Target, Elongin-A from Bryopsida: MVVSLLEFCVRSAIDNLQYLSDVGETDIQLLKRILPHCNADQLNHIETSTKGRDLSPITDELWRKCYGRRFGEDAVEMVKERMSSRKCKFKWRQLYQAKVREQDEIQRKGVNRLRELYKEQNSRKFRSIRYSTPKC

Starting binder, a nanobody numbered sequentially along its chain: QVQLQESGGGLVQAGGSLRLSCAASGNPSRILPIGWYRQAPGKEREFVAAILIGSFTLYADSVKGRFTISRDNAKNTVYLQMNSLKPEDTAVYYCASGDDEYWGQGTQVTVSS

Backbone model:
């Protein structure tokens, strides 16, 4: 075999990320090789499933990258500037999830408004989306 | 030096079951992949199964659904439960761990038709 069992297993874990859940006390250097390949849903599942271990020292930068891929690097820079000016720090997992909830609410309100227009009703005053920024 | 000790091999009728054990010594506190390979006479050693992170497991296609790998971290031991054995499963079974150039001595599994 050209590669070790460890390398084979790391490669196989990367190819099967959907099956990873509780990573327990797995060595941090091994996790650093595997977790960067996760999408946001997979990363969230692993962190939620892992009991008694804070993975954020490994995953916080990965969440920032997820944020940039989904919402754009300009959005990442805006968030960084906001945290600096308000002198607060949030984990990028929290920021990502809050942003997803915000966008889902905007989309839902748009669909509901379209349904009301389809019923030929114009009387409803529609409020803007609810305030949902992370606490600081 | 890491040492691996296989056990549980033997002679069994087709359709039968065996459970192999691989006890690792020398690094009981470290969680590393442990896997099973097998070698039939005149053939190259082939991958059978491995257990990596938590309960994440890998299987060769030829054994999926019939073999189950598990780990007892307290004993630093990995088990291979082999069910529905076929004559084609006849081989010497070796365990290997992590970054391992070492194979245990192997345990013979013979499945008679």
């Amino acid at each position: 075999m050209v590669v070790s069992l460890l390398e084979f297993c790391v490669r196989s874990a990367i190819d099967n990320l959907q099956y990873l859940s509780d990573v327990g006390e797995t060595d941090i250097q091994l996790l650093k090789r595997i977790l960067p390949h996760c999408n946001a849903d997979q990363l969230n599942h692993i962190e939620t499933s892992t009991k008694g271990r804070d993975l954020s020292p490994i995953t916080d930068e990965l969440w920032r990258k997820c944020y940039g891929r989904r919402f754009g690097e300009d959005a990442v820079e805006m968030v960084k500037e906001r945290m600096s000016s308000r002198k607060c720090k949030f984990k990028w997992r929290q920021l990502y999830q809050a942003k997803v909830r915000e966008q889902d609410e905007i989309q839902r309100k748009g669909v509901n408004r379209l349904r009301e227009l389809y019923k030929e009703q114009n009387s409803r005053k529609f409020r803007s989306i609810r305030y949902s920024t992370p606490k600081c | 030096q890491v040492q691996l000790q296989e056990s549980g091999g033997g002679l069994v009728q087709a359709g039968g079951s065996l459970r192999l054990s691989c006890a690792a010594s020398g690094n009981p506190s470290r969680i590393l992949p442990i896997g099973w390979y097998r070698q039939a006479p005149g053939k190259e050693r082939e991958f059978v199964a491995a257990i990596l992170i938590g309960s994440f497991t890998l299987y060769a296609d030829s054994v999926k659904g019939r073999f189950t790998i598990s780990r007892d971290n307290a004993k630093n031991t990995v088990y291979l439960q082999m069910n529905s054995l076929k004559p084609e499963d006849t081989a010497v079974y070796y365990c290997a761990s992590g970054d391992d150039e070492y194979w245990g001595q192997g345990t013979q599994v013979t499945v008679s038709s």

The target site combines a helical surface, including Leu5, Leu6, Phe8, Cys9, Ser12 and Ala13, with loop residues such as Asn16 and Leu20 through Asp27. The nanobody meets it with CDR1, CDR2 and framework residues Tyr37 and Phe47.

All structures and binding effects here are computed and would need testing by experiment. Each candidate is built from, and compared with, the best design so far, called the template. Replacements are always in the binder.

Q: In predicted binding, is I34T an improvement or a regression?

A: A regression. Ile34 in CDR1 only grazes target Leu5, yet with threonine the complex cannot be modelled reliably. So little contact does not explain the loss; isoleucine may support the binder's own fold.

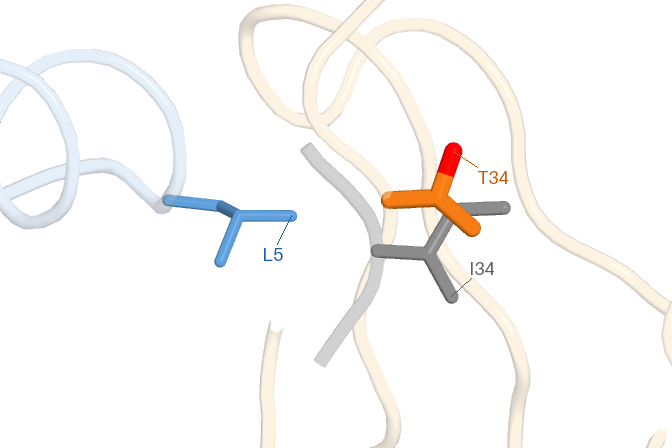
I34T near target Leu5, with the old side chain gray, the new one orange and target residues blue. Here and below, any dashes link polar atoms that lie close in one sampled model; the text follows the consensus of the predictions, so the two can differ.

Q: Is predicted binding enhanced by G35S/L52R?

A: No, diminished. In the template, Gly35 in CDR1 brushes target Leu5, and Leu52 in CDR2 rests against target Cys9. The candidate has no dependable binding position. A charge may suit this nonpolar patch poorly, but either replacement could be responsible.

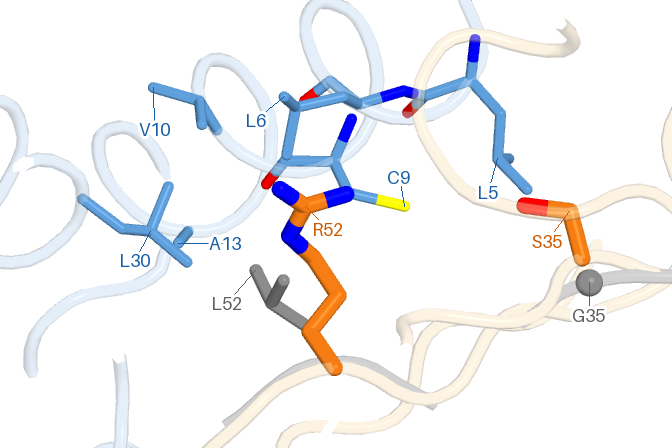
G35S/L52R laid onto the template's pose, near target Leu5, Cys9 and Leu30.

Q: Any predicted binding benefit from G54P?

A: Yes, a large one. Gly54 in CDR2 hardly reaches target Asp22 and Thr26, whereas proline sits against target Val23 and Gly24, and binder Ser55 gains contact with target Ser21. The ring probably adds nonpolar surface while stiffening CDR2 in a shape that fits the target loop. This candidate becomes the template.

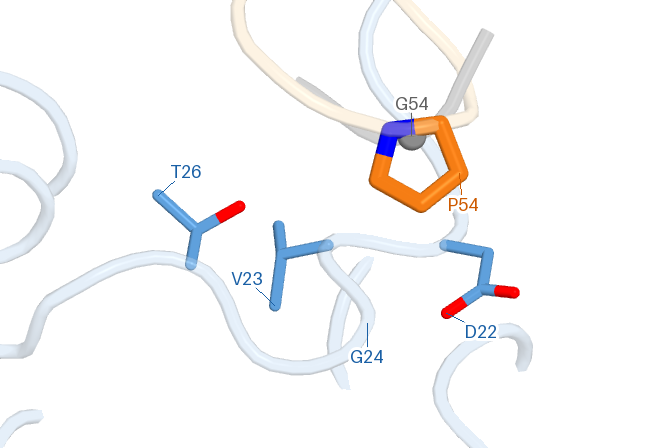
G54P beside target Asp22, Val23, Gly24 and Thr26.

Q: True or false: D100E strengthens predicted binding.

A: False; it weakens. Asp100 in CDR3 touches target Ser4 and hydrogen-bonds to the backbone of target Leu5. Glutamate keeps both and adds contact with Leu5, as do binder Phe47 and Gly98. However, binder Pro33 loses target Leu5 and Cys9, suggesting that the longer side chain shifts the fit at CDR1's expense.

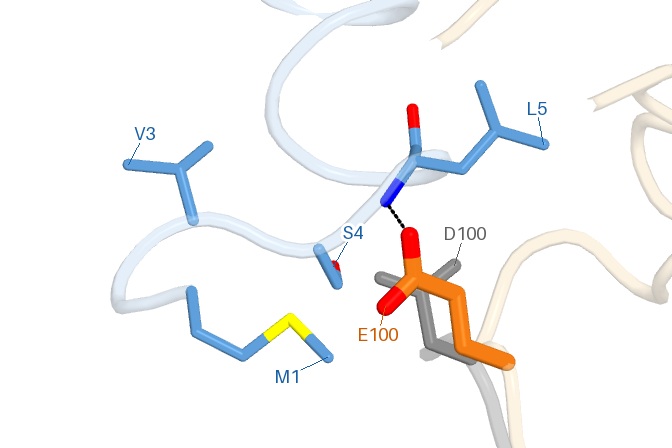
D100E beside target Ser4 and Leu5.

Q: Would A50I/G98W be expected to make binding worse or better?

A: Much worse. Ala50 in CDR2 lightly touches target Leu5 and Cys9, while Gly98 in CDR3 forms a backbone hydrogen bond with target Leu6. With both enlarged, no convincing complex emerges. Crowding against the helix is plausible at either position.

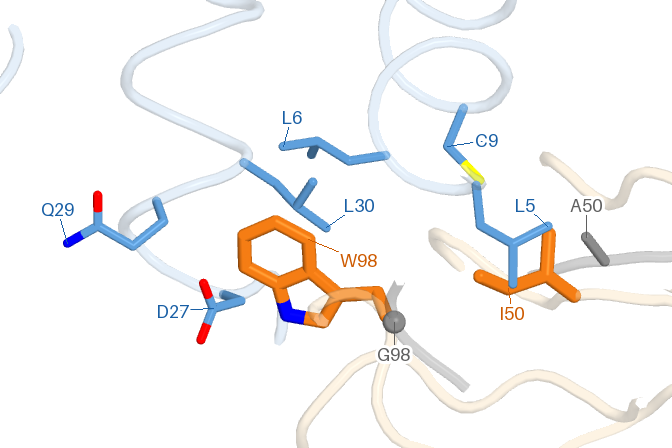
A50I/G98W near target Leu5, Leu6, Cys9 and Leu30.

Q: Up, down or flat: how does P33Y affect predicted binding?

A: Sharply down. Pro33 in CDR1 nestles among target Leu5, Leu6, Cys9 and Leu30, and with tyrosine the binder's placement becomes uncertain. This hydrophobic cluster probably suits a compact ring, and proline may also set the loop's shape.

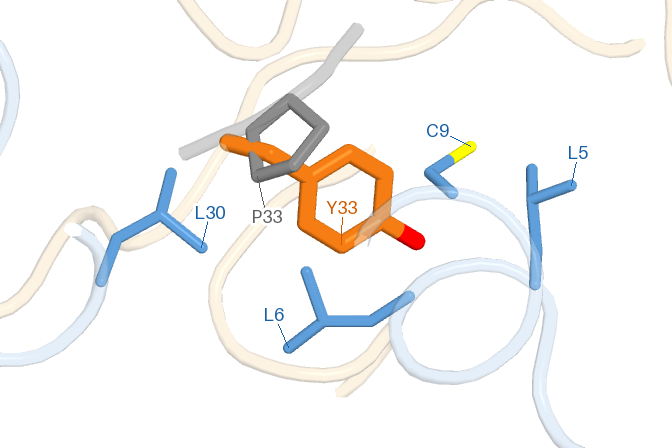
P33Y among target Leu5, Leu6, Cys9 and Leu30.

Q: Does I31K improve on the template in predicted binding, or fall behind?

A: Neither; it performs on par. Ile31 in CDR1 leans on target Glu25. Lysine instead contacts target Asp27, with a hydrogen bond between their backbones, while binder Arg30 forms a salt bridge with Glu25. This acidic edge seems to accept either arrangement, and the template keeps isoleucine.

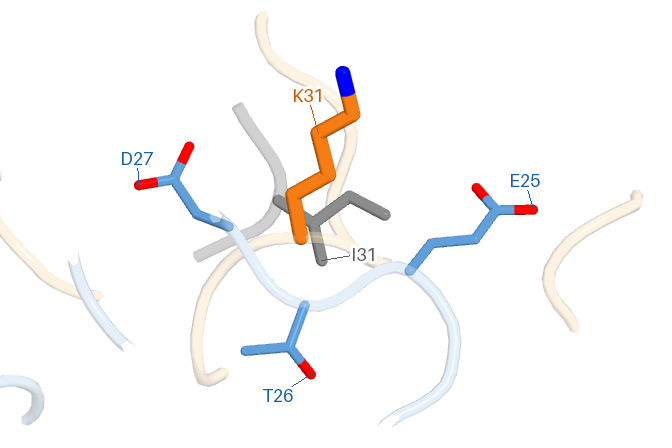
I31K beside target Glu25, Thr26 and Asp27.

Q: Does S97G enhance predicted binding?

A: No, it is essentially unaltered. Either residue at this CDR3 position only skims target Leu5. Binder Phe47 and Ile53 gain contacts with target Leu5 and Leu20, respectively, while binder Ile31 and Pro54 lose target Glu25 and Gly24. The shifts apparently balance, and Ser97 stays.

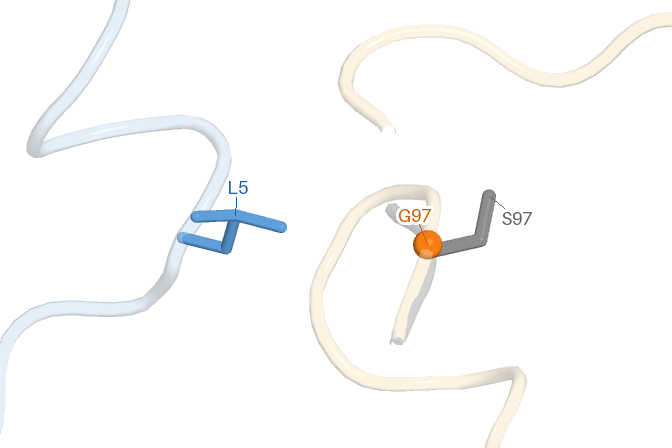
S97G near target Leu5.

Q: Does P33T/L52Y/D99E bring any predicted benefit?

A: None. It is a serious liability, leaving no trustworthy model of the complex. In the template, Pro33 and Leu52 both meet target Cys9, while Asp99 in CDR3 just brushes target Ser4 and Leu6. Losing proline again is a reasonable suspect, though the replacements cannot be separated.

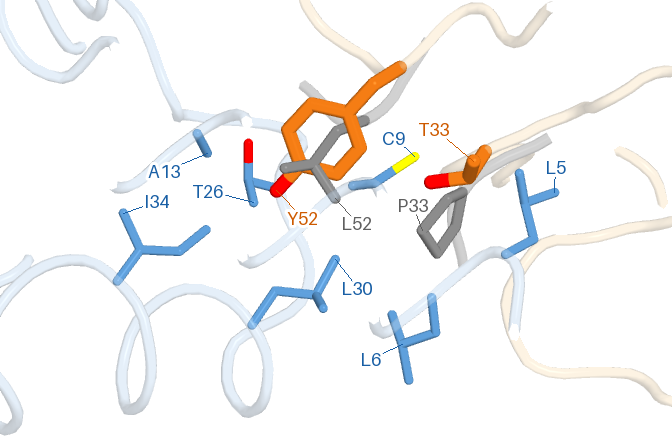
P33T and L52Y near target Leu5, Leu6, Cys9 and Leu30.

Q: True or false: F56I strengthens modelled binding.

A: False; it gets far weaker. Phe56 in CDR2 spans target Ser12, Ala13, Asn16, Tyr19 and Leu20. Isoleucine retains only Ala13 and Leu20, adding Cys9. Despite some new contacts elsewhere, binder Pro54 and Ser55 also lose contacts with the target loop. A broad aromatic ring seems to anchor this part of CDR2 as a branched chain cannot.

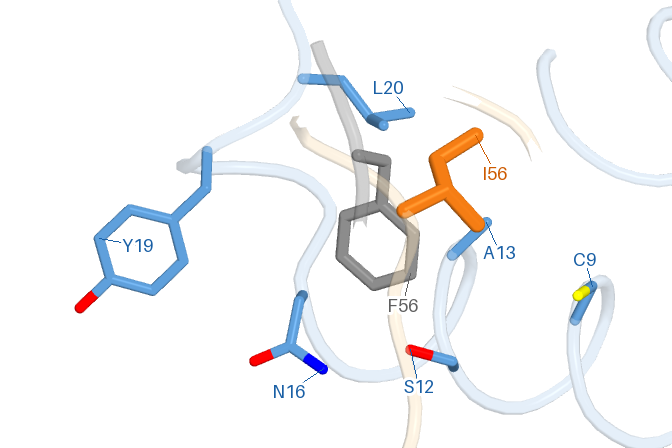
F56I among target Cys9, Ser12, Ala13, Asn16, Tyr19 and Leu20.

Q: Would G98M make predicted binding worse or better?

A: Far worse. Methionine keeps glycine's backbone hydrogen bond with target Leu6 and adds contacts with target Leu5, Leu6 and Cys9, while binder Pro54 loses target Gly24. Extra contact need not mean better fit: the long side chain may wedge the partners out of alignment.

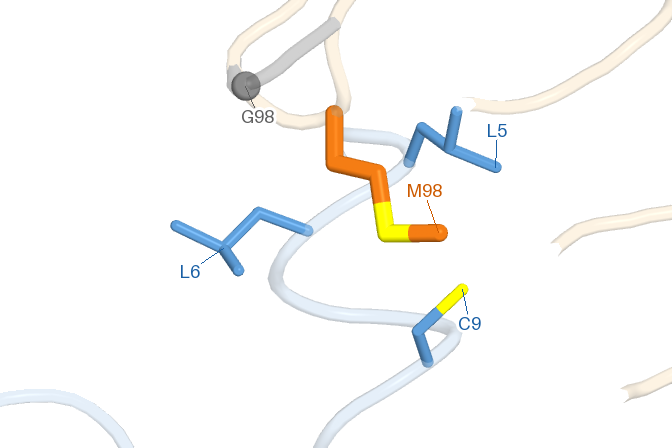
G98M against target Leu5, Leu6 and Cys9.

Q: Does G98I send predicted binding up, down or leave it flat?

A: Steeply down. Where glycine hydrogen-bonds to the backbone of target Leu6, isoleucine yields no reliable bound arrangement. Together with methionine, this suggests little room for bulk so close to the helix.

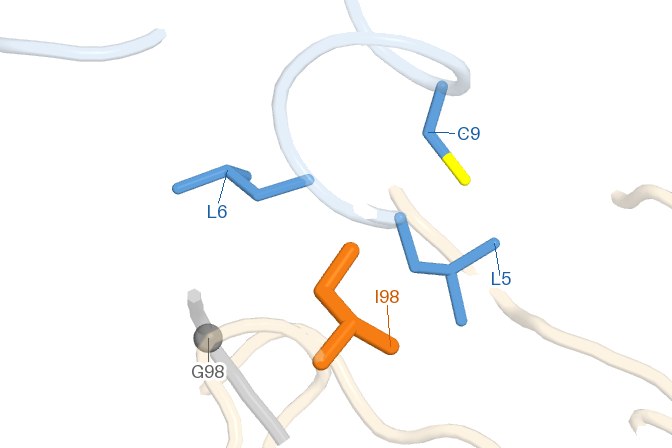
G98I near target Leu5, Leu6 and Cys9.

Q: Is L52M a predicted improvement or regression?

A: An improvement. Leucine contacts only target Cys9. Methionine also reaches target Val10 and Leu30, and its backbone hydrogen-bonds to target Thr26; binder Ile53 gains target Leu20. The flexible, nonpolar chain probably settles further into this hydrophobic patch. This candidate is the new template.

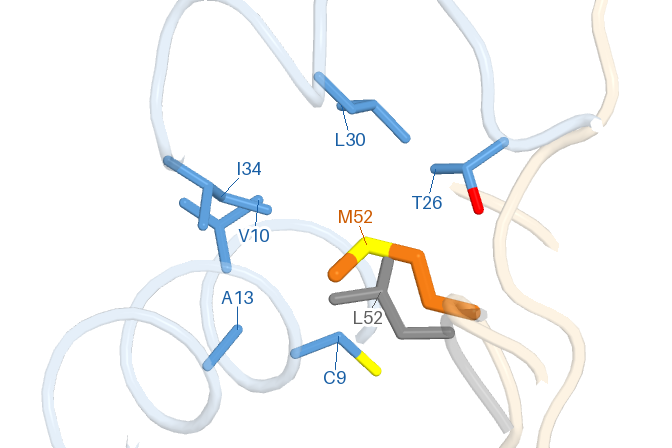
L52M among target Cys9, Val10, Thr26 and Leu30.

Q: Is binding expected to be enhanced by G35I/L58R/G98Y?

A: No, greatly diminished. In the template, Gly35 and Gly98 lie by target Leu5 and Leu6, and Leu58 in CDR2 covers target Phe8, Cys9 and Ser12. The candidate cannot be placed with confidence. Bulk at 98 fits the earlier pattern, but crowding at 35 or charge at 58 could contribute.

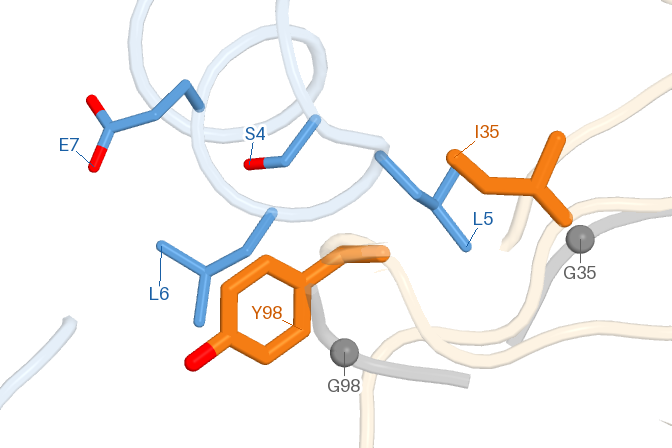
G35I and G98Y laid onto the template's pose, near target Ser4, Leu5, Leu6 and Glu7.

Q: Is there a predicted benefit from L58M?

A: No benefit, no harm. Methionine covers the same target residues as leucine, Phe8, Cys9 and Ser12, so similar size and hydrophobicity seem sufficient. Leu58 stays.

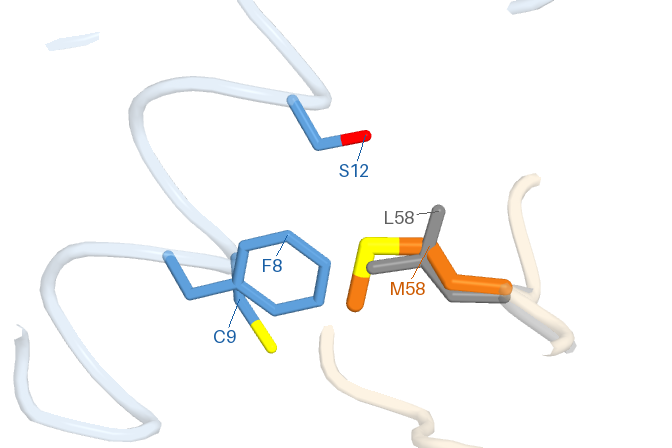
L58M against target Phe8, Cys9 and Ser12.

Q: True or false: F56Y/Y102R strengthens computed binding.

A: True, it improves. Tyr56 keeps phenylalanine's contacts and adds hydrogen bonds to target Ser12 and Asn16, polar partners suited to a hydroxyl. Binder Ile31 also gains a backbone hydrogen bond with target Asp27. Position 102 in CDR3 makes no lasting target contact with either residue, so Tyr56 is the likelier cause, though it is not tested alone. Both replacements enter the template.

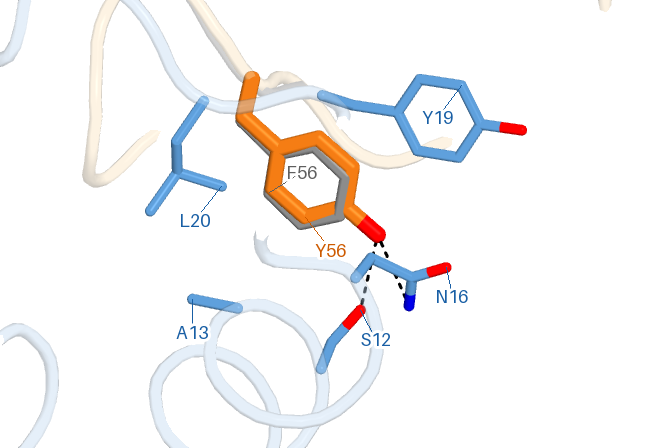
F56Y among target Ser12, Ala13, Asn16, Tyr19 and Leu20.

Q: Would M52I/G98S/D99L be expected to make binding worse or better?

A: Better. Ile52 keeps target Cys9 but gives up methionine's wider reach and the hydrogen bond to target Thr26. Gly98, by now only grazing target Leu5 and Leu6, becomes a serine that sits against both, apparently small enough to fit. Position 99 has no stable target contact before or after. Binder Tyr37 gains target Leu5, which binder Pro33 loses, and binder Leu58 loses target Cys9 and Ser12. These mixed changes do not clearly explain the gain or credit any one replacement. All three are kept.

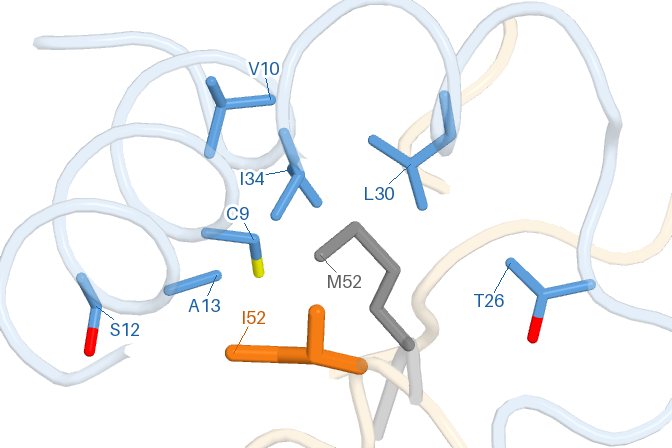
M52I near target Cys9, Val10, Thr26 and Leu30.

That candidate is the best overall, with a confidently modelled interface and far better predicted binding than the start. It carries L52I/G54P/F56Y/G98S/D99L/Y102R.

Final binder: QVQLQESGGGLVQAGGSLRLSCAASGNPSRILPIGWYRQAPGKEREFVAAIIIPSYTLYADSVKGRFTISRDNAKNTVYLQMNSLKPEDTAVYYCASSLDERWGQGTQVTVSS

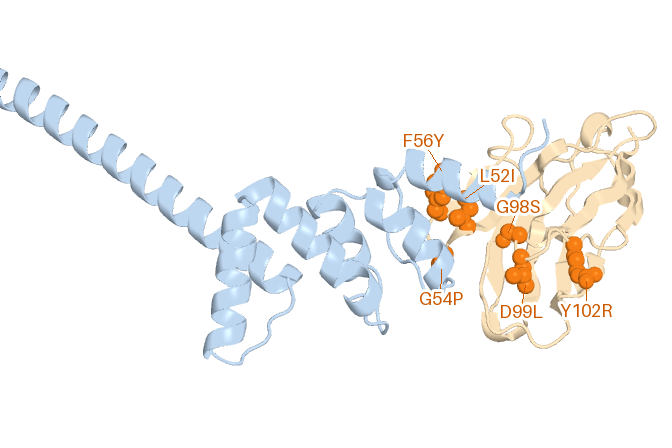
The final complex, with the target pale blue, the binder pale orange and side chains that differ from the start as orange spheres.

For this target, the predictions favor close-fitting nonpolar side chains over the helical surface: binder Pro33 at target Cys9 and Leu30, Tyr37 at Leu5, Phe47 and leucine or methionine at 58 against Phe8, and methionine or isoleucine at 52 against Cys9. Binder position 56 appears to need an aromatic ring, with tyrosine offering hydrogen bonds to target Ser12 and Asn16.

Along the target loop, they favor binder Pro54 against Val23 and Gly24, flanked by hydrophobic Ile53 and by Ser55, which hydrogen-bonds to target Ser21 and Asp22. At the acidic edge, binder Arg30 pairs with target Asp27.

They favor keeping binder position 98 small, as glycine or serine, and argue against bulk there, replacing Pro33, removing the ring at 56, lengthening Asp100 or changing binder Ile34 to threonine. Arginine at 52 or 58 and larger residues at 35 or 50 appear only in unfavorable combinations, so their individual effects remain uncertain.